A histidine set in a loop, between a glycine and a methionine, marked out this site on a bacterial BD-FAE-like domain-containing protein. Around it lay loops rich in glycine and charged residues, and the site also took in a largely hydrophobic helix at the target's N-terminus. The binder was a 73-residue minibinder built around two helices.

Target sequence: MMRNLLAVMLMLVAFPSGDSAAPQQPATPAAATARPRLPAVIRKADVIYGRVQGSALLADLAYTETQGLKPAIVYVFGGRWRAGSRLDNQGNWERLARWAEAGFFTMTVDHRLVEGSPAPAPYQDSLCAIRWLHAHAAEYGVDEGQIYIIGNSSGGHIAALTAILGDNIDAYPRTGGWEKARSDVRAGIAVAAPYDLNTLSWGNLWTPLAGDIQAARRQASPMFQIAATSKPLLVIHSDDDQSVPIQQALDMVRTLSAARIPHKFVHYKDRGHMGLTEEVLQEARAFIAQSGKGSN

Starting binder: MTKKEQRAAMEKELEGLFDQFMSYVEKARTEQANSESSADAKHNARNVLSHFIGIFVDWDKVDAEVEAEEAAQ

Folding the sequences together gives this model.
């Protein structure tokens, strides 16, 4: 039965390619120097943020030149730590990158994938990208006190773990480079994320090279890493998520509340397993605006 | 958790993802063609499929193990 479901899905997902272009109006060319323009968005592809065993770890950037320091947001893709890329091919990065027009430095990052690279490699690489950003903050006009991390699914797990570890953010050895740079974020935004890997049906993909597997998954579970120094977290989840049960978010929010960690819960009924939809990004923008007022 | 129990849990998850995928396909077909809403629904359908494939790879391994255990009885 499962093989037949996959075959049906592969047949139906092939939407006509011309169908997606017509209602999106092409960007109007700027009138040739006849009027003031908004700052042009600068895009950089294939930026090396780190190296592990001689292999490059890549990021793509989108930002504008500004007179003042910019907030920054780093996107980590979903795919159960085993699949996906910084390009994400679901449009999550494309939607987030539009924040460059609003004055954000935006960044999407690869990480090494499990099975080929045992846990905790996906987290270590994502943290290396944060260190790269801190080390280059002056070059890009980034406010190091206003760096945010966002992800969906397994990328949401990484975003939550980064924020929640707080002063214990180096619980894992630094890899990939920039080892003397800061690794902190101002807050995390976790979309459709797991928080307790030992109760997640696919949490077994988080497998270290050696040691007690359940203990390693507990250590990587944001729910059990909450401390007084944890950073604020936005939790976004839908009741009908069939990949990450809503109970993951409910338990995390209860635990954050009991520990008095600043957080917000955006709770949907029927959005399924969510990515970075327009409504999600609106909630993320509002949360960042609130968090930025503290500037710490 | 037994291999049979793991397989059953994965199958429930896969069936839920299939239903979610079908819902997004229906939304994409009923929204105004080439609208932002239709493009969003198509994007979400592809995201669900990507997740389904990830679980399916694991299910395929567990299914083979269960079938081997049953054949050995």
């Amino acid at each position: 039965m499962m093989r037949n479901l996959l075959a049906v899905m592969l047949m139906l997902v092939a939407f006509p390619s011309g169908d997606s272009a017509a209602p999106q109006q092409p960007a109007t060319p700027a009138a040739a120097t006849a009027r003031p323009r908004l700052p042009a968005v600068i895009r950089k592809a294939d930026v090396i943020y780190g190296r592990v065993q001689g292999s490059a770890l890549l990021a793509d950037l989108a930002y504008t030149e500004t007179q003042g320091l910019k907030p920054a947001i780093v996107y980590v893709f979903g795919g159960r730590w085993r699949a996906g890329s910084r390009l994400d091919n679901q449009g999550n990065w494309e939607r987030l990158a539009r924040w460059a027009e609003a004055g954000f430095f935006t960044m999407t990052v690869d990480h090494r994938l499990v099975e080929g690279s045992p846990a905790p490699a996906p987290y270590q690489d994502s943290l290396c990208a944060i260190r790269w950003l801190h080390a280059h903050a002056a070059e890009y006009g980034v406010d190091e006190g206003q760096i945010y991390i966002i992800g969906n699914s397994s990328g949401g797990h990484i975003a939550a773990l980064t924020a929640i570890l707080g002063d214990n953010i180096d619980a894992y050895p630094r890899t990939g480079g920039w080892e003397k740079a800061r690794s902190d974020v101002r807050a995390g935004i976790a979309v459709a994320a797991p928080y307790d890997l030992n109760t997640l049906s696919w949490g077994n993909l988080w497998t270290p090279l050696a040691g007690d597997i359940q203990a390693a998954r507990r250590q990587a579970s944001p729910m059990f890493q909450i401390a007084a120094t944890s950073k604020p977290l936005l939790v976004i989840h839908s009741d009908d998520d069939q990949s990450v049960p809503i109970q993951q978010a409910l338990d995390m929010v209860r635990t954050l509340s009991a520990a008095r960690i600043p957080h917000k819960f955006v709770h949907y009924k029927d959005r399924g397993h969510m990515g970075l939809t327009e409504e999600v990004l609106q909630e993320a923008r509002a949360f960042i605006a609130q968090s930025g007022k503290g500037s710490n | 958790m037994t291999k049979k129990e793991q397989r059953a849990a994965m199958e429930k998850e896969l069936e839920g993802l299939f239903d979610q995928f079908m819902s997004y396909v229906e939304k994409a077909r009923t929204e105004q063609a080439n609208s932002e809403s239709s493009a969003d629904a198509k994007h979400n359908a592809r995201n669900v499929l990507s997740h389904f494939i990830g679980i399916f790879v694991d299910w395929d391994k567990v299914d083979a193990e269960v079938e081997a255990e049953e054949a050995a009885q």

All structures and all shifts in binding described here came from computation, and none was measured. The starting design could not be placed on the target with confidence. Each candidate was made from the running best and compared with it.

## Candidate 1: S23Q

S23Q left predicted binding about the same. The change put a longer polar side chain in the binder's first helix, but the binder had no reliable placement with either serine or glutamine, so no contacts could be assigned. The starting design remained the running best.

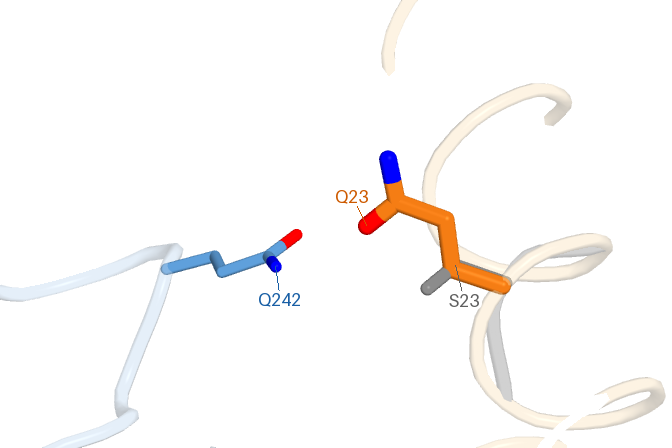
S23Q near target Gln242, with the old binder laid onto the new pose, the old side chain in gray, the new one in orange and the target in blue. Only one of the repeated predictions is pictured each time, with dashes for its possible hydrogen bonds; the discussion ignores those that don't recur across predictions.

## Candidate 2: Y24Q/N34G

Y24Q/N34G was predicted to strengthen binding, and the binder now took up a defined position. In the first helix, Gln24 hydrogen-bonded to the backbone of target Asp270 and lay against Arg271. A flexible amide may have suited this exposed backbone better than a tyrosine ring did. Gly34, in a binder loop, made no lasting contact with the target, although glycine can ease a turn. Neither change could be credited alone, and both were carried forward.

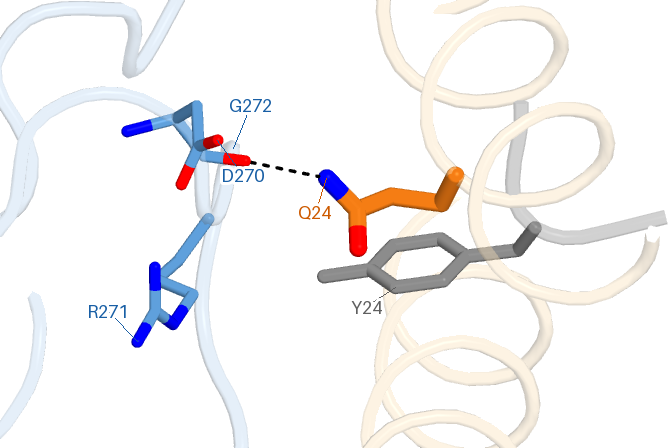
Y24Q beside target Asp270, Arg271 and Gly272.

## Candidate 3: E36T/A45F

With E36T/A45F, computed binding went down sharply, and the placement became uncertain. Both positions were in the second helix. Glu36 had hydrogen-bonded to target Gln282 and rested against Glu278 despite their like charges, while Ala45 had touched target Phe15. Threonine may have been too short to reach Gln282, or phenylalanine too large for the space that alanine occupied. The pair was discarded.

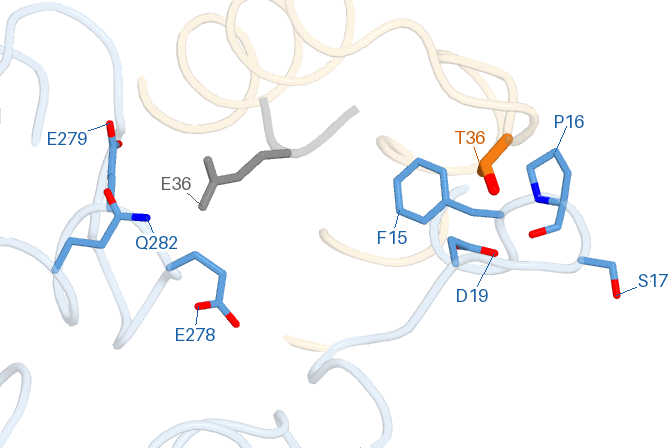
E36T, with the variant laid onto the earlier design's pose and target Phe15, Glu278, Glu279 and Gln282 among the residues drawn.

## Candidate 4: Q24H

Predicted binding was weaker with Q24H. Glutamine had reached the backbone of target Asp270 and leaned on Arg271, whereas the histidine variant had no dependable pose. Histidine can also form hydrogen bonds, but its rigid ring probably could not reproduce the reach and angle of the amide. This agreed with the earlier uncertainty when tyrosine, another ring, held the position. Gln24 was kept.

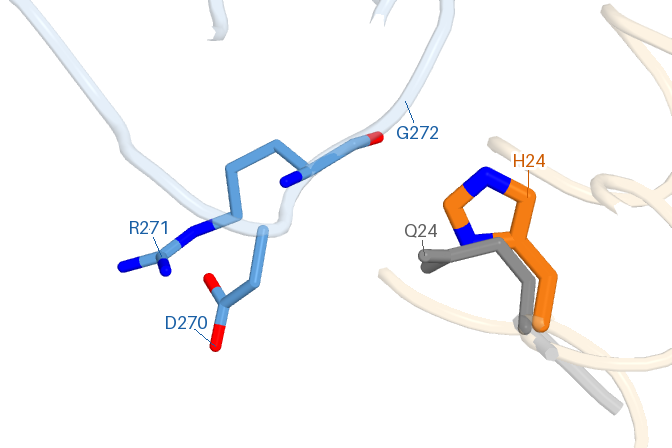
Q24H with target Asp270, Arg271 and Gly272.

## Candidate 5: F21M

F21M was predicted to diminish binding. From the first helix, Phe21 had rested on Met9, Leu12 and Val13 of the target's N-terminal helix, and without it the binder was no longer placed reliably. Methionine is also hydrophobic, so the loss suggested that shape mattered: a broad, rigid ring may have covered this patch better than a flexible chain. Phenylalanine stayed.

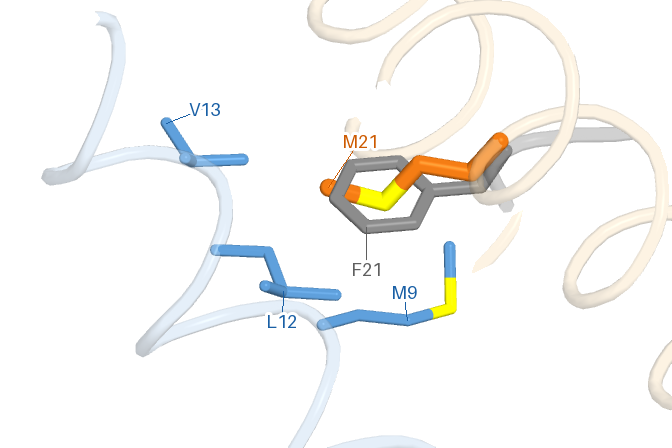
F21M against target Met9, Leu12 and Val13.

## Candidate 6: Q20Y/L49Y

Q20Y/L49Y was predicted to weaken binding greatly, leaving no trustworthy pose. Gln20, in the first helix, had hydrogen-bonded to the backbone of target Asp240 and contacted Gln242 and Gly272. Leu49, in the second, had sat against target Met9, Leu10 and Val13. Tyrosine could have crowded the polar loops at one position or intruded on the hydrophobic patch at the other, and the two effects could not be separated. Neither change was retained.

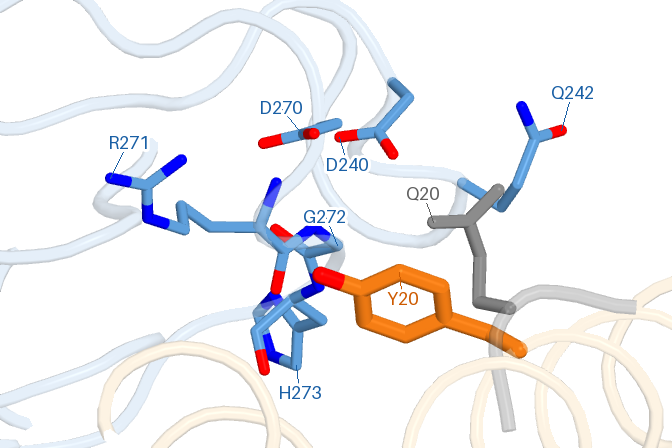
Q20Y, with the variant laid onto the earlier design's pose, near target Asp240, Gln242 and the stretch from Asp270 to His273.

## Candidate 7: E13D/K42Q

Computed binding went up with E13D/K42Q. In the first helix, Asp13 preserved the salt bridge that glutamate had made with target Arg80. In the second, Gln42 kept lysine's contact with target Phe15 but no longer touched Asp19. No new contact accounted for the gain, and its source within the pair remained unclear. This candidate became the running best.

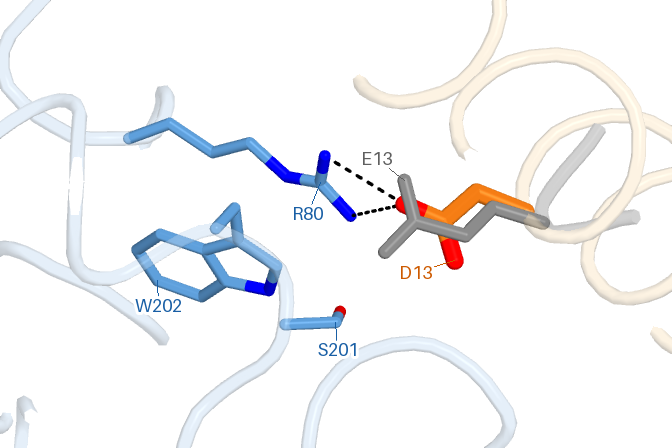
E13D beside target Arg80, Ser201 and Trp202.

## Candidate 8: H51E

H51E was predicted to boost binding and was carried forward. His51, in the second helix, had simply rested against target His273. Glutamate formed a salt bridge with Arg80 and hydrogen bonds with Ser243 and His273, as a carboxylate can among positive charges and hydrogen-bond donors.

Nearby contacts also shifted. Binder Asn47 gave up its hydrogen bonds to the backbone of target His273 and Met274, instead touching Gln90 and bonding to Asn92, and binder Gln20 came against target Asp241. The gain could have reflected the new polar contacts, the removal of the histidine ring, or this rearrangement.

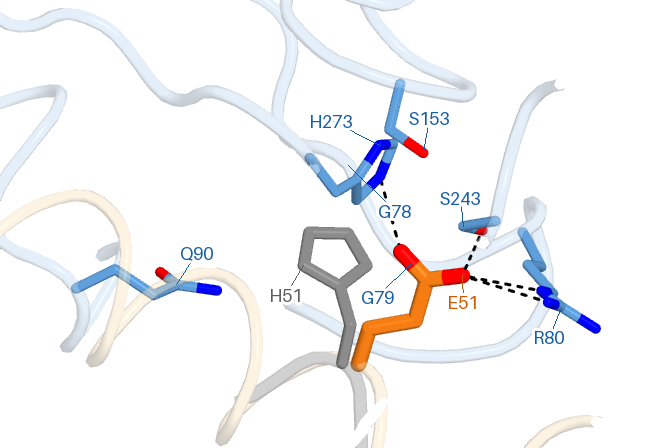
H51E with target residues including Arg80, Ser153, Ser243 and His273.

## Candidate 9: D40F

Predicted binding was far weaker with D40F. Asp40, in the second helix, had formed a salt bridge with target Arg95, touched Thr277 and hydrogen-bonded to the backbone of Glu278 and Glu279. Backbone amides at the start of a helix are good partners for a short carboxylate, which may have offset the nearby negative charge of Glu279. Phenylalanine could supply neither the charge nor the hydrogen bonds, and the pose became doubtful. Asp40 was kept.

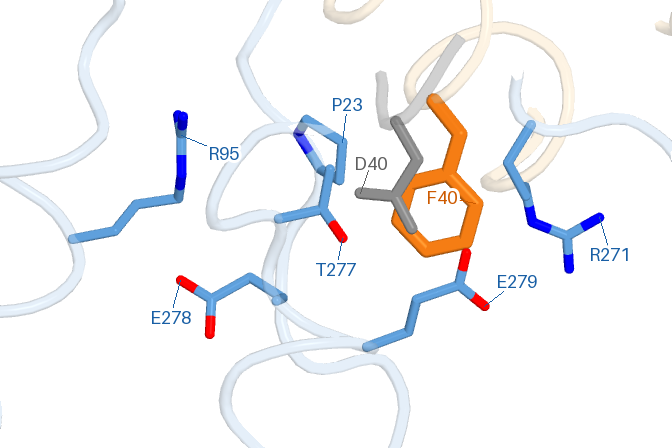
D40F among target residues including Arg95, Thr277, Glu278 and Glu279.

## Candidate 10: E51I

E51I made little difference to computed binding. Isoleucine lost glutamate's salt bridge and hydrogen bonds and only grazed target Arg80, Ser153 and His273. Meanwhile, binder Asn47 left target Gln90 and Asn92 and returned to the backbone of His273 and Met274.

The polar contacts of Glu51 thus appeared dispensable. Their benefit may have been partly cancelled by the cost of stripping water from a carboxylate, and the earlier gain may have owed something to losing histidine. The running best kept Glu51.

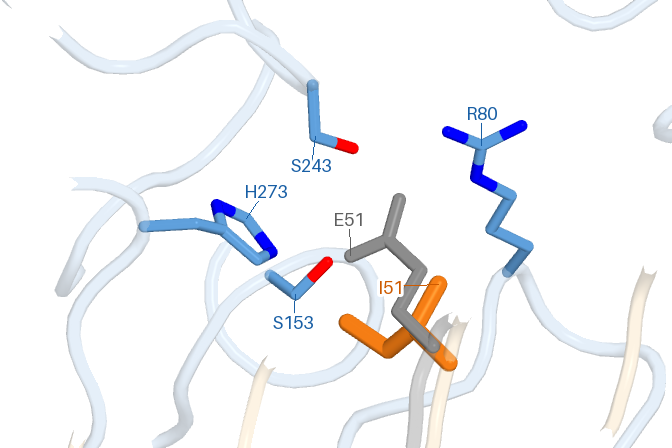
E51I near target Arg80, Ser153, Ser243 and His273.

## Candidate 11: Q20N

Q20N gave stronger predicted binding and became the running best. By this stage Gln20 had been touching target Asp241, Gln242 and Gly272 and hydrogen-bonding to the backbone of His273. Asparagine kept that bond, added bonds to the backbone of Asp240 and Gln242, and still lay against Gln242 and Gly272. Binder Asn44 also gained a contact with target Met274. One methylene shorter, the side chain seemed to hold its amide at a better distance from both target loops.

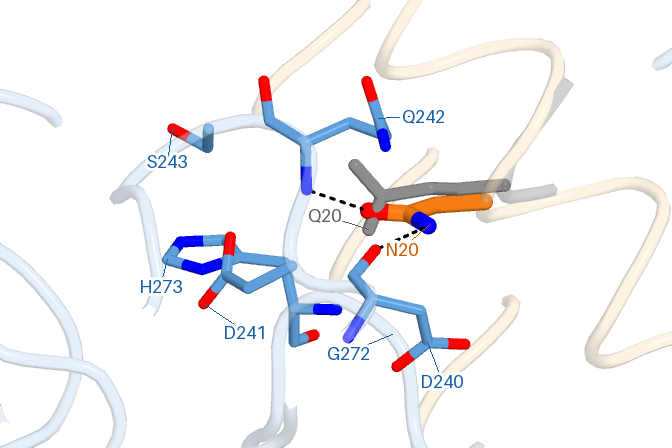
Q20N with target Asp240 to Ser243, Gly272 and His273.

## Candidate 12: M22V/W59Y

With M22V/W59Y, predicted binding was essentially unchanged. Met22, in the first helix, had touched target Leu12, whereas the shorter valine made no consistent contact. In the second helix, Tyr59 kept tryptophan's contact with target Met2 but lost that with Arg3. The lost contacts probably contributed little, although opposing effects could not be excluded. The pair was not adopted.

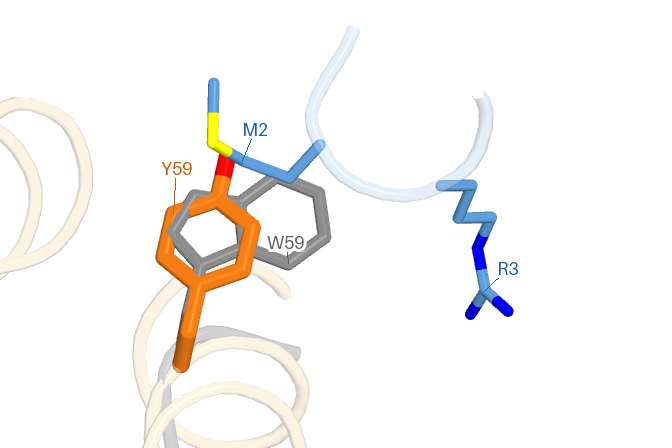
W59Y beside target Met2 and Arg3.

## Candidate 13: D40E/R46A

D40E/R46A was predicted to diminish binding severely, and the binder lost its defined placement. Glutamate retained the charge of Asp40, but its extra length may have prevented it from meeting target Arg95 and the backbone of Glu278 and Glu279 at once. Alanine removed the second-helix side chain of Arg46, which had lain against target Val13 and hydrogen-bonded to its backbone. Either change could have caused the decline, and both were dropped.

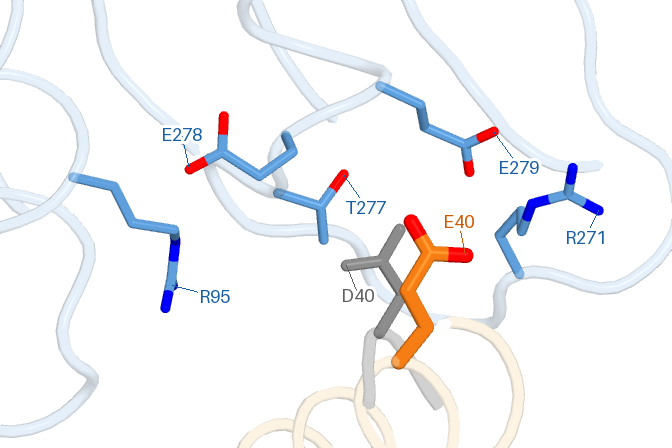
D40E with target Arg95, Arg271, Thr277, Glu278 and Glu279.

## Candidate 14: G54L

G54L was predicted to strengthen binding. Gly54, in the second helix, had only brushed target Arg82, while leucine settled against Gly79, Arg80 and Ala83. It probably filled unused space beside this loop, and leucine also favors a helix more than glycine does. Elsewhere, binder Gln6 and Met10 reached target Gly203, and Met10 also touched Asn204, while binder His43 lost hydrogen bonds to the backbone of target Gln90 and Leu276. Leu54 was carried forward.

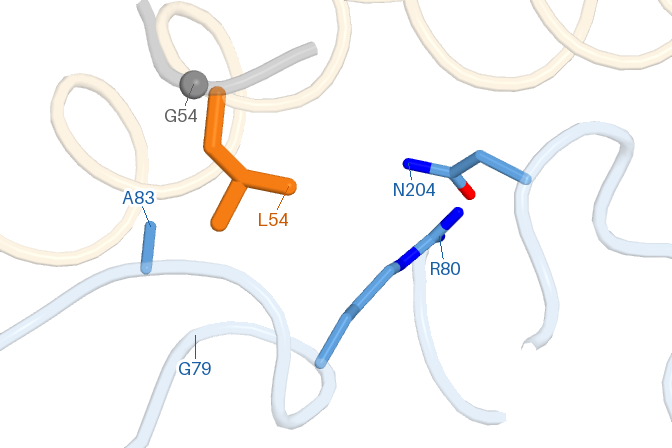
G54L against target Gly79, Arg80, Ala83 and Asn204.

## Candidate 15: D40T

Computed binding went down steeply with D40T. Threonine still touched target Thr277 and lay against Glu279, but the salt bridge to Arg95 and the backbone hydrogen bonds to Glu278 and Glu279 were gone. Binder Gln6 and Met10 also lost their contacts with the target's Gly203–Asn204 loop. New contacts from binder Ala28, Arg29 and Leu54 to target Phe15, Leu12 and Arg82, respectively, did not compensate. Being small and polar was apparently not enough here, and Asp40 was retained.

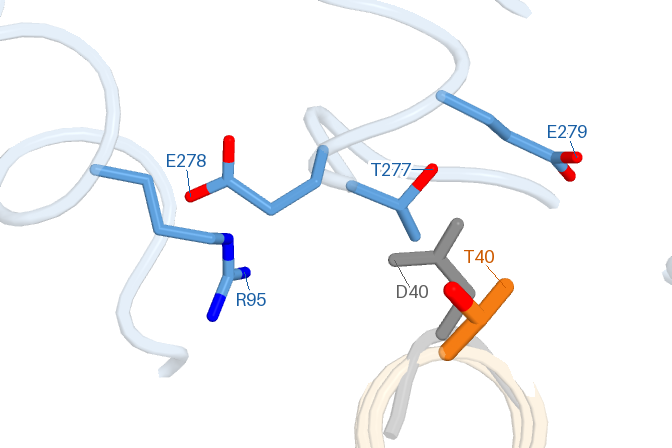
D40T beside target Arg95, Thr277, Glu278 and Glu279.

## The resulting design

The best design overall was candidate 14, which carried E13D/Q20N/Y24Q/N34G/K42Q/H51E/G54L. Its predicted binding was far stronger than that of the starting design, and its interface was modelled with confidence.

Final binder: MTKKEQRAAMEKDLEGLFDNFMSQVEKARTEQAGSESSADAQHNARNVLSEFILIFVDWDKVDAEVEAEEAAQ

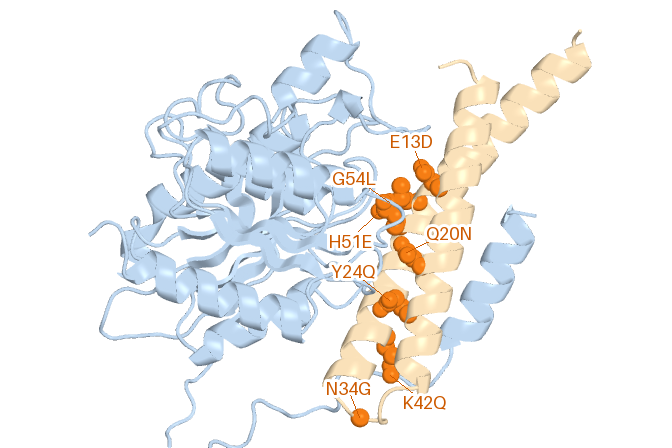
The whole final complex, with the target in pale blue, the binder in pale orange and the side chains that differ from the start as orange spheres.

## What the predictions favored

At polar parts of the site, the predictions favored side chains that could reach exposed target backbone. Binder Asp40 joined target Arg95 to the backbone of Glu278 and Glu279, and every candidate that replaced it had much weaker predicted binding. Amides suited the target loops, with Asn20 at Asp240 and Gln242, and Gln24 at Asp270. Binder His43, Asn44 and Asn47 added hydrogen bonds around target Asn92, Arg95 and Gly275, but were never varied.

Hydrophobic side chains covered the target's N-terminal helix, with binder Phe21 and Leu49 on the Met9–Val13 patch, supported by the untested Phe18, Phe52 and Phe56. Beside the target's Gly79–Ala83 loop, leucine was preferred to glycine at position 54. Binder Asp13 and Glu51 paired with target Arg80, although isoleucine served about as well at position 51.

The predictions argued against phenylalanine or threonine at position 40, histidine at 24 and methionine at 21. Larger aromatic residues at 20, 45 and 49, threonine at 36, glutamate at 40 and alanine at 46 also called for caution, though each was seen only alongside another change.